# Redesigning an antibody Fv against a jacalin-type lectin domain protein

The target is a jacalin-type lectin domain-containing protein from unclassified Acidobacteriota, possibly just one domain of it.

Target sequence: MQAQHHVPAATILSNWSDDPWTNGVQVDRMEDMEKLVVRTWNSIYEITIIEGRSGEILVRGGQFFPELTPARLTGATIGGCFCKMRGIYTGFRMEINANGQRTVTTPVRSIGILA

Starting Fv, with each chain numbered sequentially: VH: QVQLQESGPGLVKPSETLSLTCTVSGGSISNEDYSWGWIRQPPGKGLEWIGSIYGDGITYYNPSLKSRVTISVDTSKNQFSLKMNSMTAADTAVYYCARLEFVLSSVVENFLTPAIDYWGQGTLVTVSS VL: QSALTQPPSVSGAPGQRVAISCTGSSANIVDVMIVHWYQQLPRTAPKLLIYGASSRASGVPDRFSGSQSGTSASLVITGLQPEDEADYFCQSVDFSAEAQVFGTGTKVTVL

Here is the predicted structure of the unmutated complex.
């Protein structure tokens, strides 16, 4: 049985001191060809893991990826002030590199892991 | 070795706009591994991050200054620039341009934060009537 | 914006150990766990000393060390030398402000 992994919505303010890094996923710990549906404030992104350790993905969604696009997930960030590498976390923005172009999404609201 | 050099006026009148340029040599401003920043230091006081920009134009600002700051990049000249509107005496400071590299934490796995590994020499900007 | 608080000054004789604390004023600042340190000699630009809490930048003597525990970080100088007399700043991030922040600065005096 493969349950969809739900990452609960959390504020950034609670993750640092009390519940570190439990409100997201590390794609470097996921299996190849696993799929994510990531909802941001503005958009929905479909992500397929190609090689998680390197952050190699296929992504489709939002204005930036109208078609399935090879890309690299750099990680989770906010305000350009840090990067949690290969992570996708609620309350944080995704940084995605494709074709030499950096895309930074609106904050992630929810993450679904598909079977 | 990367070198950073600030240029611009040392004196600005109150309410006017500061305009500074940083010229990067010994490395490319387009290198995706780095961002380029402005930091200021009032005389005898501490440091304040103003903002940072990547070669592709993605820009981040200190929210306390965001309403009056614009940072831009010119990759053809290997330069980036700061404009700050509505200058007051409180804005008198040494202004540094800087290169930022996201570096790995020894404490939190997979966690990078920006460190400033190269600083310009700094330029004093005085705001005076 | 939340500031990182440092003691205004510390002093020690040559050969002694001094420690500089860096403490976040906000309980939600990730910055307290991941701190960079800069040394600023008189009338010069700062230079990177310690990054990622405990890693020394190139050319930095091993008498400088950094550590971090919980909500605070520490820079330790052992075998204090006259040339270590400078201002020292910690730097990190404030998540709630979405800003990079510097500590208030510590002047090290060599007696």
């Amino acid at each position: 049985m493969q349950a969809q992994h739900h990452v609960p919505a959390a504020t950034i303010l609670s993750n640092w001191s009390d519940d570190p890094w439990t409100n997201g996923v590390q794609v470097d710990r996921m299996e190849d060809m696993e799929k994510l549906v990531v909802r941001t404030w503005n958009s929905i992104y479909e992500i397929t893991i190609i090689e998680g350790r390197s952050g190699e993905i296929l992504v489709r969604g939002g204005q930036f990826f109208p078609e399935l696009t090879p890309a690299r997930l750099t990680g989770a960030t906010i305000g350009g002030c840090f990067c949690k590498m290969r992570g996708i976390y609620t309350g944080f923005r995704m940084e995605i590199n494709a074709n030499g172009q950096r895309t930074v999404t609106t904050p992630v609201r929810s993450i679904g892991i598909l079977a | 070795q990367v070198q950073l050099q600030e240029s611009g006026p040392g004196l600005v009148k109150p309410s006017e706009t500061l305009s500074l340029t940083c010229t990067v040599s010994g490395g490319s401003i387009s290198n995706e591994d780095y961002s380029w920043g402005w930091i200021r230091q009032p005389p005898g006081k501490g440091l304040e991050w103003i903002g940072s920009i990547y070669g592709d134009g993605i820009t981040y600002y200190n929210p306390s200054l965001k309403s009056r700051v614009t940072i831009s990049v010119d990759t053809s000249k290997n330069q980036f620039s700061l404009k700050m509107n509505s200058m007051t005496a409180a804005d008198t400071a040494v202004y540094y341009c800087a290169r930022l590299e996201f570096v790995l934490s020894s404490v939190v796995e997979n966690f990078l934060t920006p460190a400033i590994d190269y600083w310009g020499q700094g330029t004093l900007v005085t705001v005076s009537s | 914006q939340s500031a990182l608080t440092q003691p205004p000054s510390v002093s020690g004789a040559p050969g002694q150990r001094v420690a500089i604390s860096c403490t976040g004023s906000s309980a939600n600042i990730v910055d307290v766990m991941i701190v960079h340190w800069y040394q600023q000699l008189p009338r010069t630009a700062p230079k990177l000393l310690i990054y990622g809490a405990s890693s020394r930048a190139s050319g930095v003597p091993d008498r400088f060390s950094g550590s971090q525990s919980g909500t605070s970080a520490s820079l330790v100088i052992t075998g204090l030398q006259p040339e270590d007399e400078a201002d020292y700043f910690c730097q990190s991030v404030d998540f709630s402000a979405e800003a990079q922040v510097f500590g208030t600065g510590t002047k090290v005096t060599v007696l």

All structures and binding effects described here are computed predictions, not measurements.

## Round 1: heavy Y54D and Y60H

Both replacements fall in CDR-H2, where heavy Tyr54 rests against target Arg102 and heavy Tyr60 covers the target's loop residues Gly79 and Gly80. The pair ranks worse than the starting design, which remains the baseline. The complex cannot be placed with confidence, so new contacts are unknown. Losing two broad rings may remove too much packing, but neither replacement can be blamed alone.

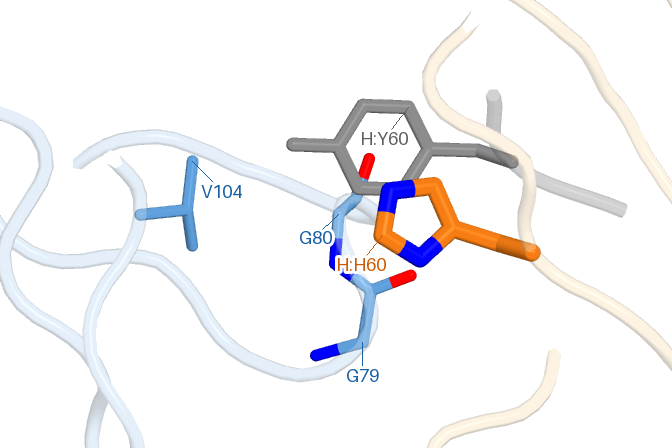
Heavy Y60H near target Gly79, Gly80 and Val104, with the old side chain in gray, the new one in orange and target residues in blue. Here and below, any dashes link polar atoms that lie close in one sampled model; the discussion ignores those that don't recur across predictions.

## Round 2: heavy F111V

In CDR-H3, heavy Phe111 packs against target Trp21 and Phe82. Valine here is predicted to be advantageous and enters the baseline.

Val111 keeps only the Phe82 contact, and the pose shifts. Light Glu98 gains a salt bridge to target Arg93, while heavy Asn110 loses its hydrogen bond to target Asp28 and heavy Leu112 its packing on target Cys83. The smaller side chain may let the Fv settle more favorably.

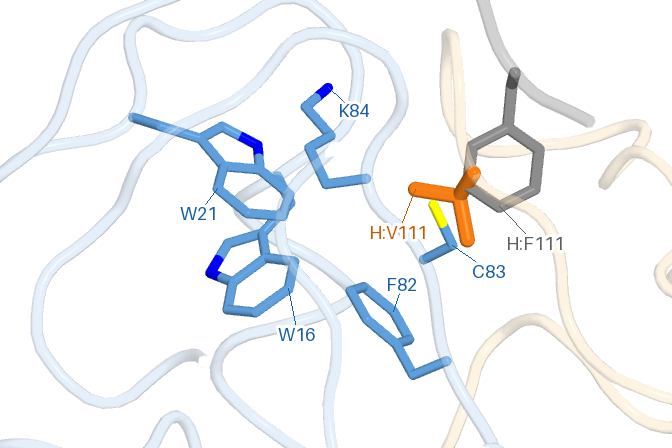
Heavy F111V with target Trp21, Phe82 and Lys84.

## Round 3: heavy Y60L

Leucine takes the place of heavy Tyr60, the ring over target Gly79 and Gly80. The result is a predicted loss, and tyrosine stays. Leu60 still touches both glycines, so the difference may lie in shape: glycines leave their backbone exposed, and a flat ring probably covers it better than a branched chain.

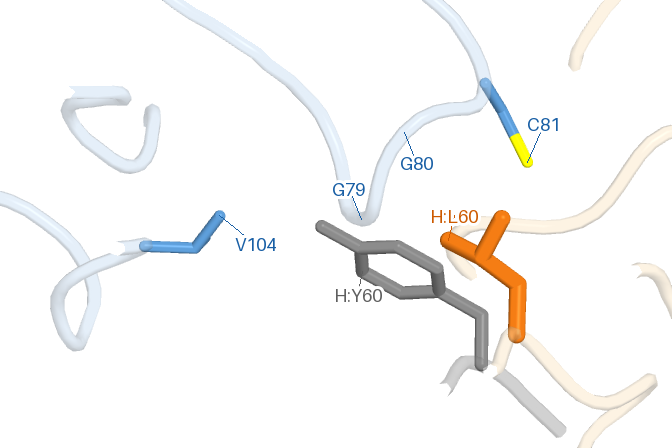
Heavy Y60L beside target Gly79 and Gly80.

## Round 4: heavy Y60L and L104I

The same replacement over the target glycines is paired with one at heavy Leu104, a CDR-H3 residue that only grazes target Met85. This design comes out behind in the prediction and is dropped.

Leu60 again meets the glycines, while Ile104 has no lasting contact. Light Asp31 gains packing on target Leu13, and heavy Phe102 loses target Cys81. Y60L could account for the loss by itself, leaving the effect of L104I uncertain.

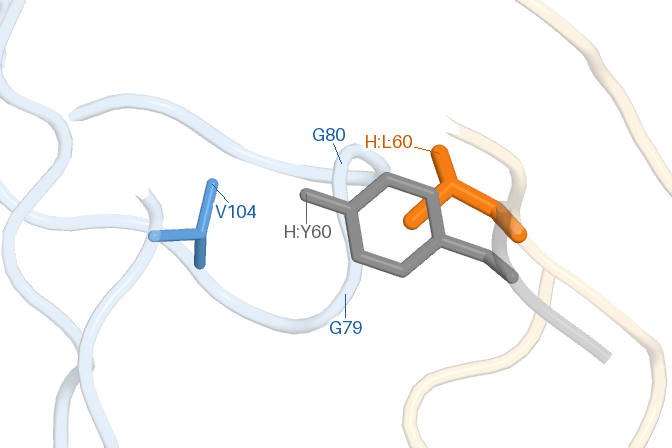
Heavy Y60L with target Gly79, Gly80 and Val104.

## Round 5: light V32T

Light Val32, in CDR-L1, leans on target Leu13. Threonine is predicted to be tolerated but brings no gain, so the baseline stands. Thr32 packs on target Trp21 instead, and a similarly shaped residue may simply be trading one contact for another.

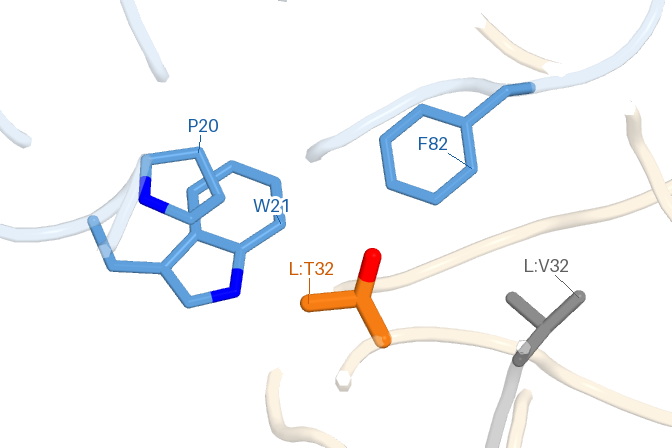
Light V32T near target Pro20, Trp21 and Phe82, with the old binder superimposed on the new pose.

## Round 6: light M33L

Neighboring light Met33 has no consistent contact with the target. With leucine there, the design ranks about level with the baseline, and methionine is retained. Leu33 reaches target Leu13, but this hydrophobic contact apparently adds little.

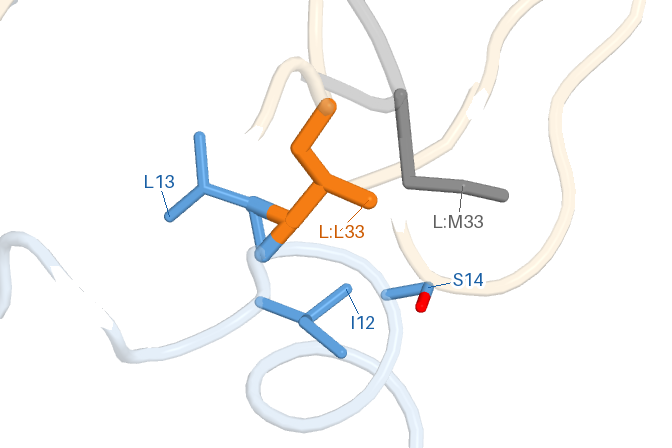
Light M33L beside target Ile12, Leu13 and Ser14.

## Round 7: heavy I58L and N110D

Heavy Ile58, in CDR-H2, packs on target Arg102. Heavy Asn110, in CDR-H3, packs on target Met85 and shares a backbone hydrogen bond with it. Together the replacements give a predicted gain and form the new baseline.

The pose shifts, with Leu58 still on Arg102 and heavy Asp56 gaining a hydrogen bond to that arginine's backbone. Asp110 loses the Met85 packing but keeps the backbone bond and forms a salt bridge to target Arg86. That attraction may outweigh repulsion from nearby target Asp28, although neither replacement is tested alone.

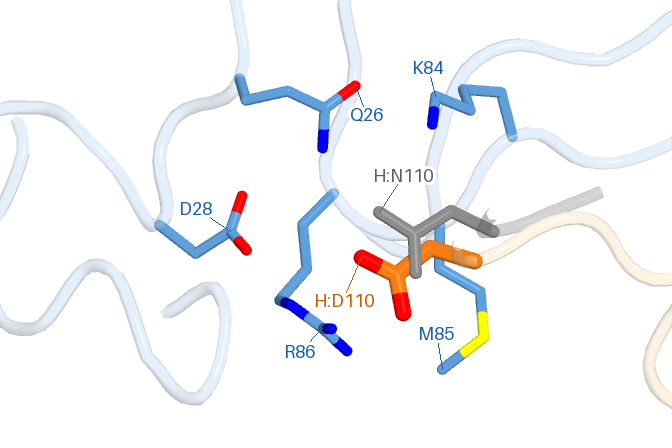
Heavy N110D among target Asp28, Met85 and Arg86.

## Round 8: heavy Y60K and V111F

Lysine replaces heavy Tyr60 over target Gly79 and Gly80, and phenylalanine returns in place of heavy Val111, which now touches target Phe82 and Lys84. The combination is predicted to be severely damaging and is discarded. No reliable pose emerges. The loss cannot be apportioned, but it fits the earlier preferences for tyrosine at 60 and valine at 111.

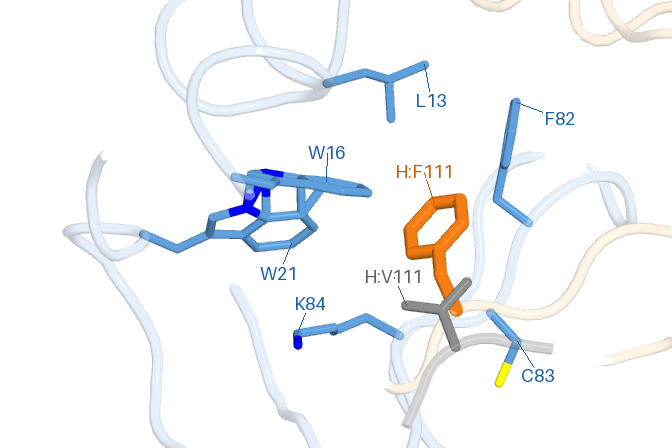
Heavy V111F with target Trp21, Phe82 and Lys84.

## Round 9: heavy L112K

Heavy Leu112 makes a backbone hydrogen bond with target Cys83 and packs on target Met85. Lysine comes out ahead in the prediction and is carried forward.

Lys112 preserves both contacts, probably because the backbone bond needs no particular side chain and lysine's hydrocarbon stem can pack much like leucine. Heavy Phe102 gains packing on Cys83. The new charge has no evident partner, so the contacts do not fully explain the gain.

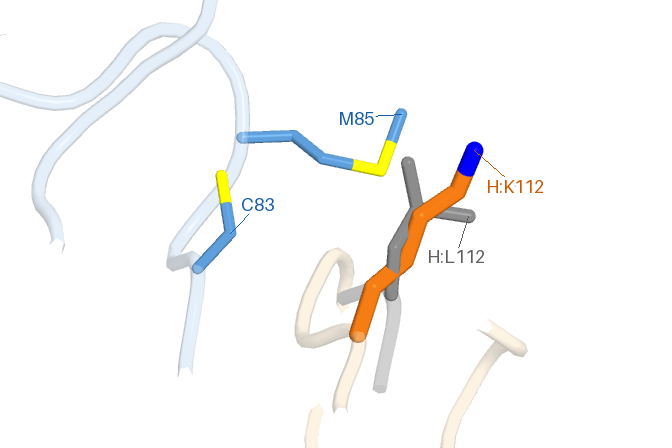
Heavy L112K next to target Cys83 and Met85.

## Round 10: heavy T113E

Heavy Thr113 lies against Phe82 on the same target strand. Glutamate ranks worse, leaving the baseline unchanged. Glu113 still packs on Phe82 and light Phe95 gains target Phe92, but heavy Asp110 loses its salt bridge to target Arg86. A negative charge beside this hydrophobic surface may unsettle the loop.

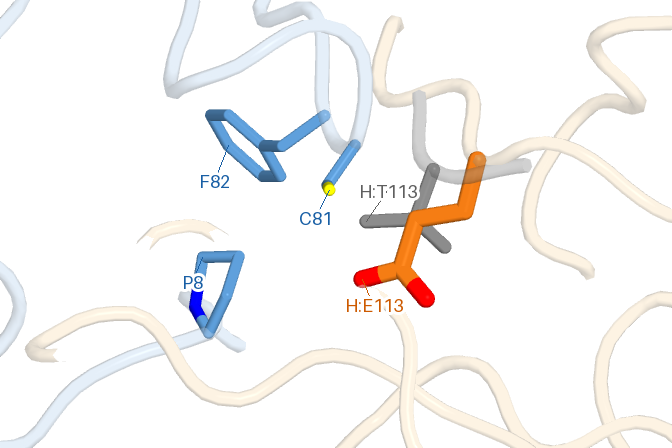
Heavy T113E near target Cys81 and Phe82.

## Round 11: heavy T113L

Heavy Thr113, still against target Phe82, is next changed to leucine. The prediction is essentially unchanged, and threonine stays. Leu113 only brushes target Cys81 and Phe82, while heavy Asp110 picks up packing on target Met85. The position seems to accept an uncharged alternative without rewarding extra bulk.

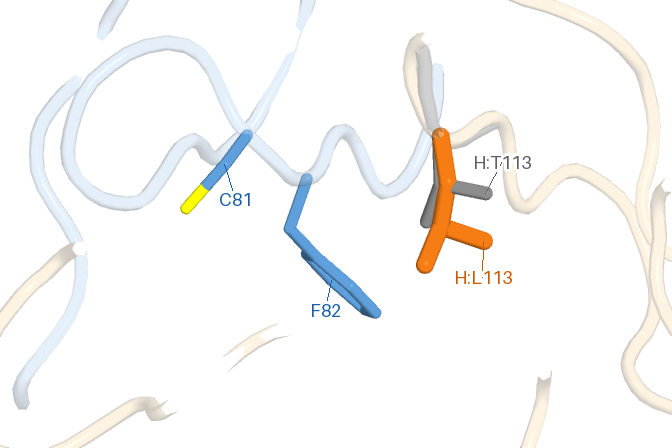
Heavy T113L beside target Cys81 and Phe82.

## Round 12: light D31G

Light Asp31, in CDR-L1, touches target Leu13. Removing its side chain is predicted to be neutral, so the baseline keeps aspartate. Gly31 makes no persistent contact, again suggesting that the Leu13 patch contributes little.

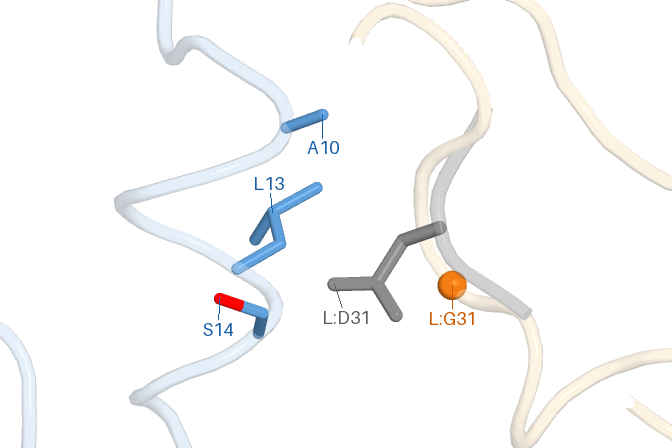
Light D31G near target Ala10, Leu13 and Ser14.

## Round 13: heavy E32R and P114A

Heavy Glu32, in CDR-H1, hydrogen-bonds through the backbone with target Arg102, and heavy Pro114, in CDR-H3, packs on target Cys81. The double replacement ranks better and becomes the baseline.

In a shifted pose, Arg32 hydrogen-bonds to target Asn97 but sits near the like charge of Arg102. Ala114 keeps the Cys81 packing and adds a backbone hydrogen bond to it. Heavy Tyr54 gains a bond to the target's Gly80 backbone, heavy Asp110 packs on target Met85, and light Gln100 reaches Cys81. Heavy Phe102 loses target Cys83, and light Phe95 loses target Leu13.

Alanine has the backbone NH that proline lacks, which plausibly extends the pairing along the target strand, but the two replacements cannot be credited separately.

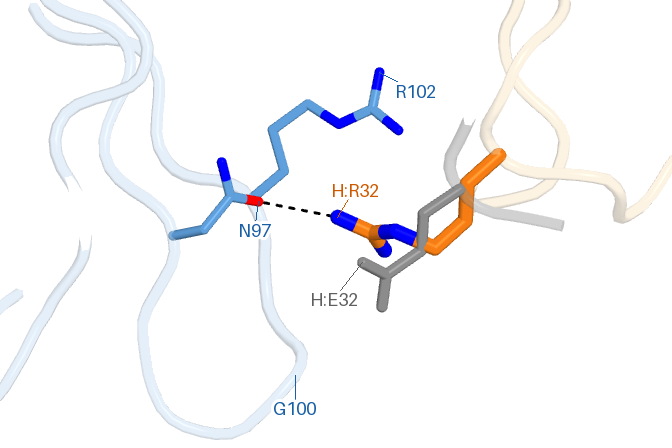
Heavy E32R with target Asn97, Gly100 and Arg102.

## Round 14: heavy G55S

Heavy Gly55, in CDR-H2, has no regular contact with the target. Serine is predicted to be tolerated, without benefit, and is not adopted. Ser55 also stays clear of the target, which probably explains the indifference, though heavy Phe102 loses its packing on target Gly80.

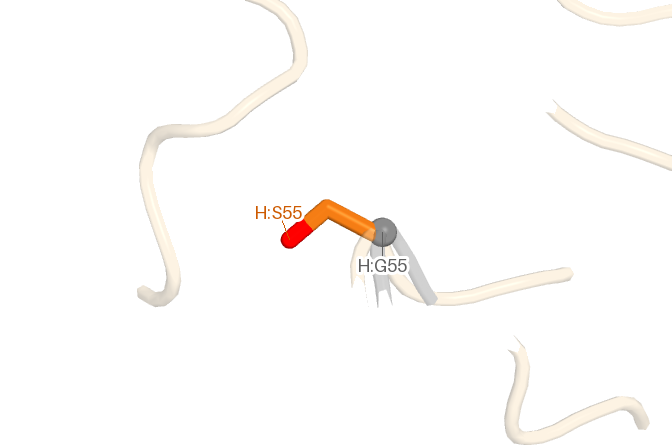
Heavy G55S, with no target residue close enough to be drawn.

## The resulting design

The best design is the baseline from round 13, carrying heavy E32R, I58L, N110D, F111V, L112K and P114A. It ranks far better than the start, with a confidently predicted interface.

Final sequence: VH: QVQLQESGPGLVKPSETLSLTCTVSGGSISNRDYSWGWIRQPPGKGLEWIGSIYGDGLTYYNPSLKSRVTISVDTSKNQFSLKMNSMTAADTAVYYCARLEFVLSSVVEDVKTAAIDYWGQGTLVTVSS VL: QSALTQPPSVSGAPGQRVAISCTGSSANIVDVMIVHWYQQLPRTAPKLLIYGASSRASGVPDRFSGSQSGTSASLVITGLQPEDEADYFCQSVDFSAEAQVFGTGTKVTVL

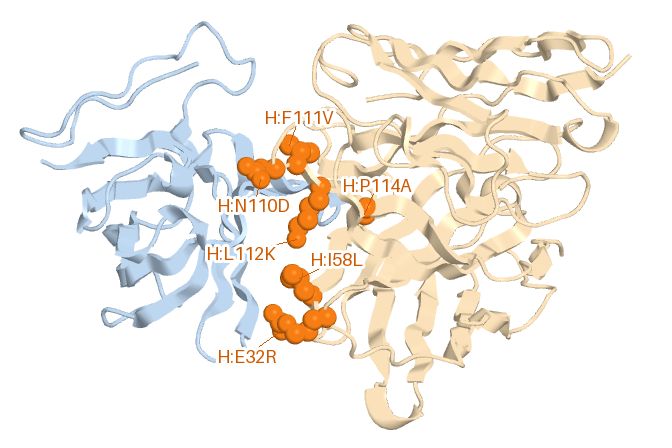
The final complex, with the target in pale blue, the binder in pale orange and side chains that differ from the start as orange spheres.

## What this target wants from a binder

The predictions favor a CDR-H3 that pairs with the target strand, with backbone hydrogen bonds from heavy Asp110, Lys112 and Ala114 to target Met85, Cys83 and Cys81. Along this stretch they favor compact valine at 111, lysine at 112 and an uncharged residue at 113. An acid at 110 and a free backbone NH at 114 also look useful, though each arrives with a second replacement, as do heavy Arg32 and Leu58.

Heavy Phe102, light Val93 and light Phe95 supply hydrophobic cover around target Phe82. Heavy Tyr60 lies over the target's glycine pair, and heavy Tyr54 against target Arg102. Acidic heavy Asp56, heavy Asp110 and light Glu98 meet target Arg102, Arg86 and Arg93, respectively.

The predictions argue against giving up the tyrosine at heavy 60, restoring phenylalanine at heavy 111 or placing glutamate at heavy 113. The replacements tried at light 31 to 33 and heavy 55 offer no predicted gain.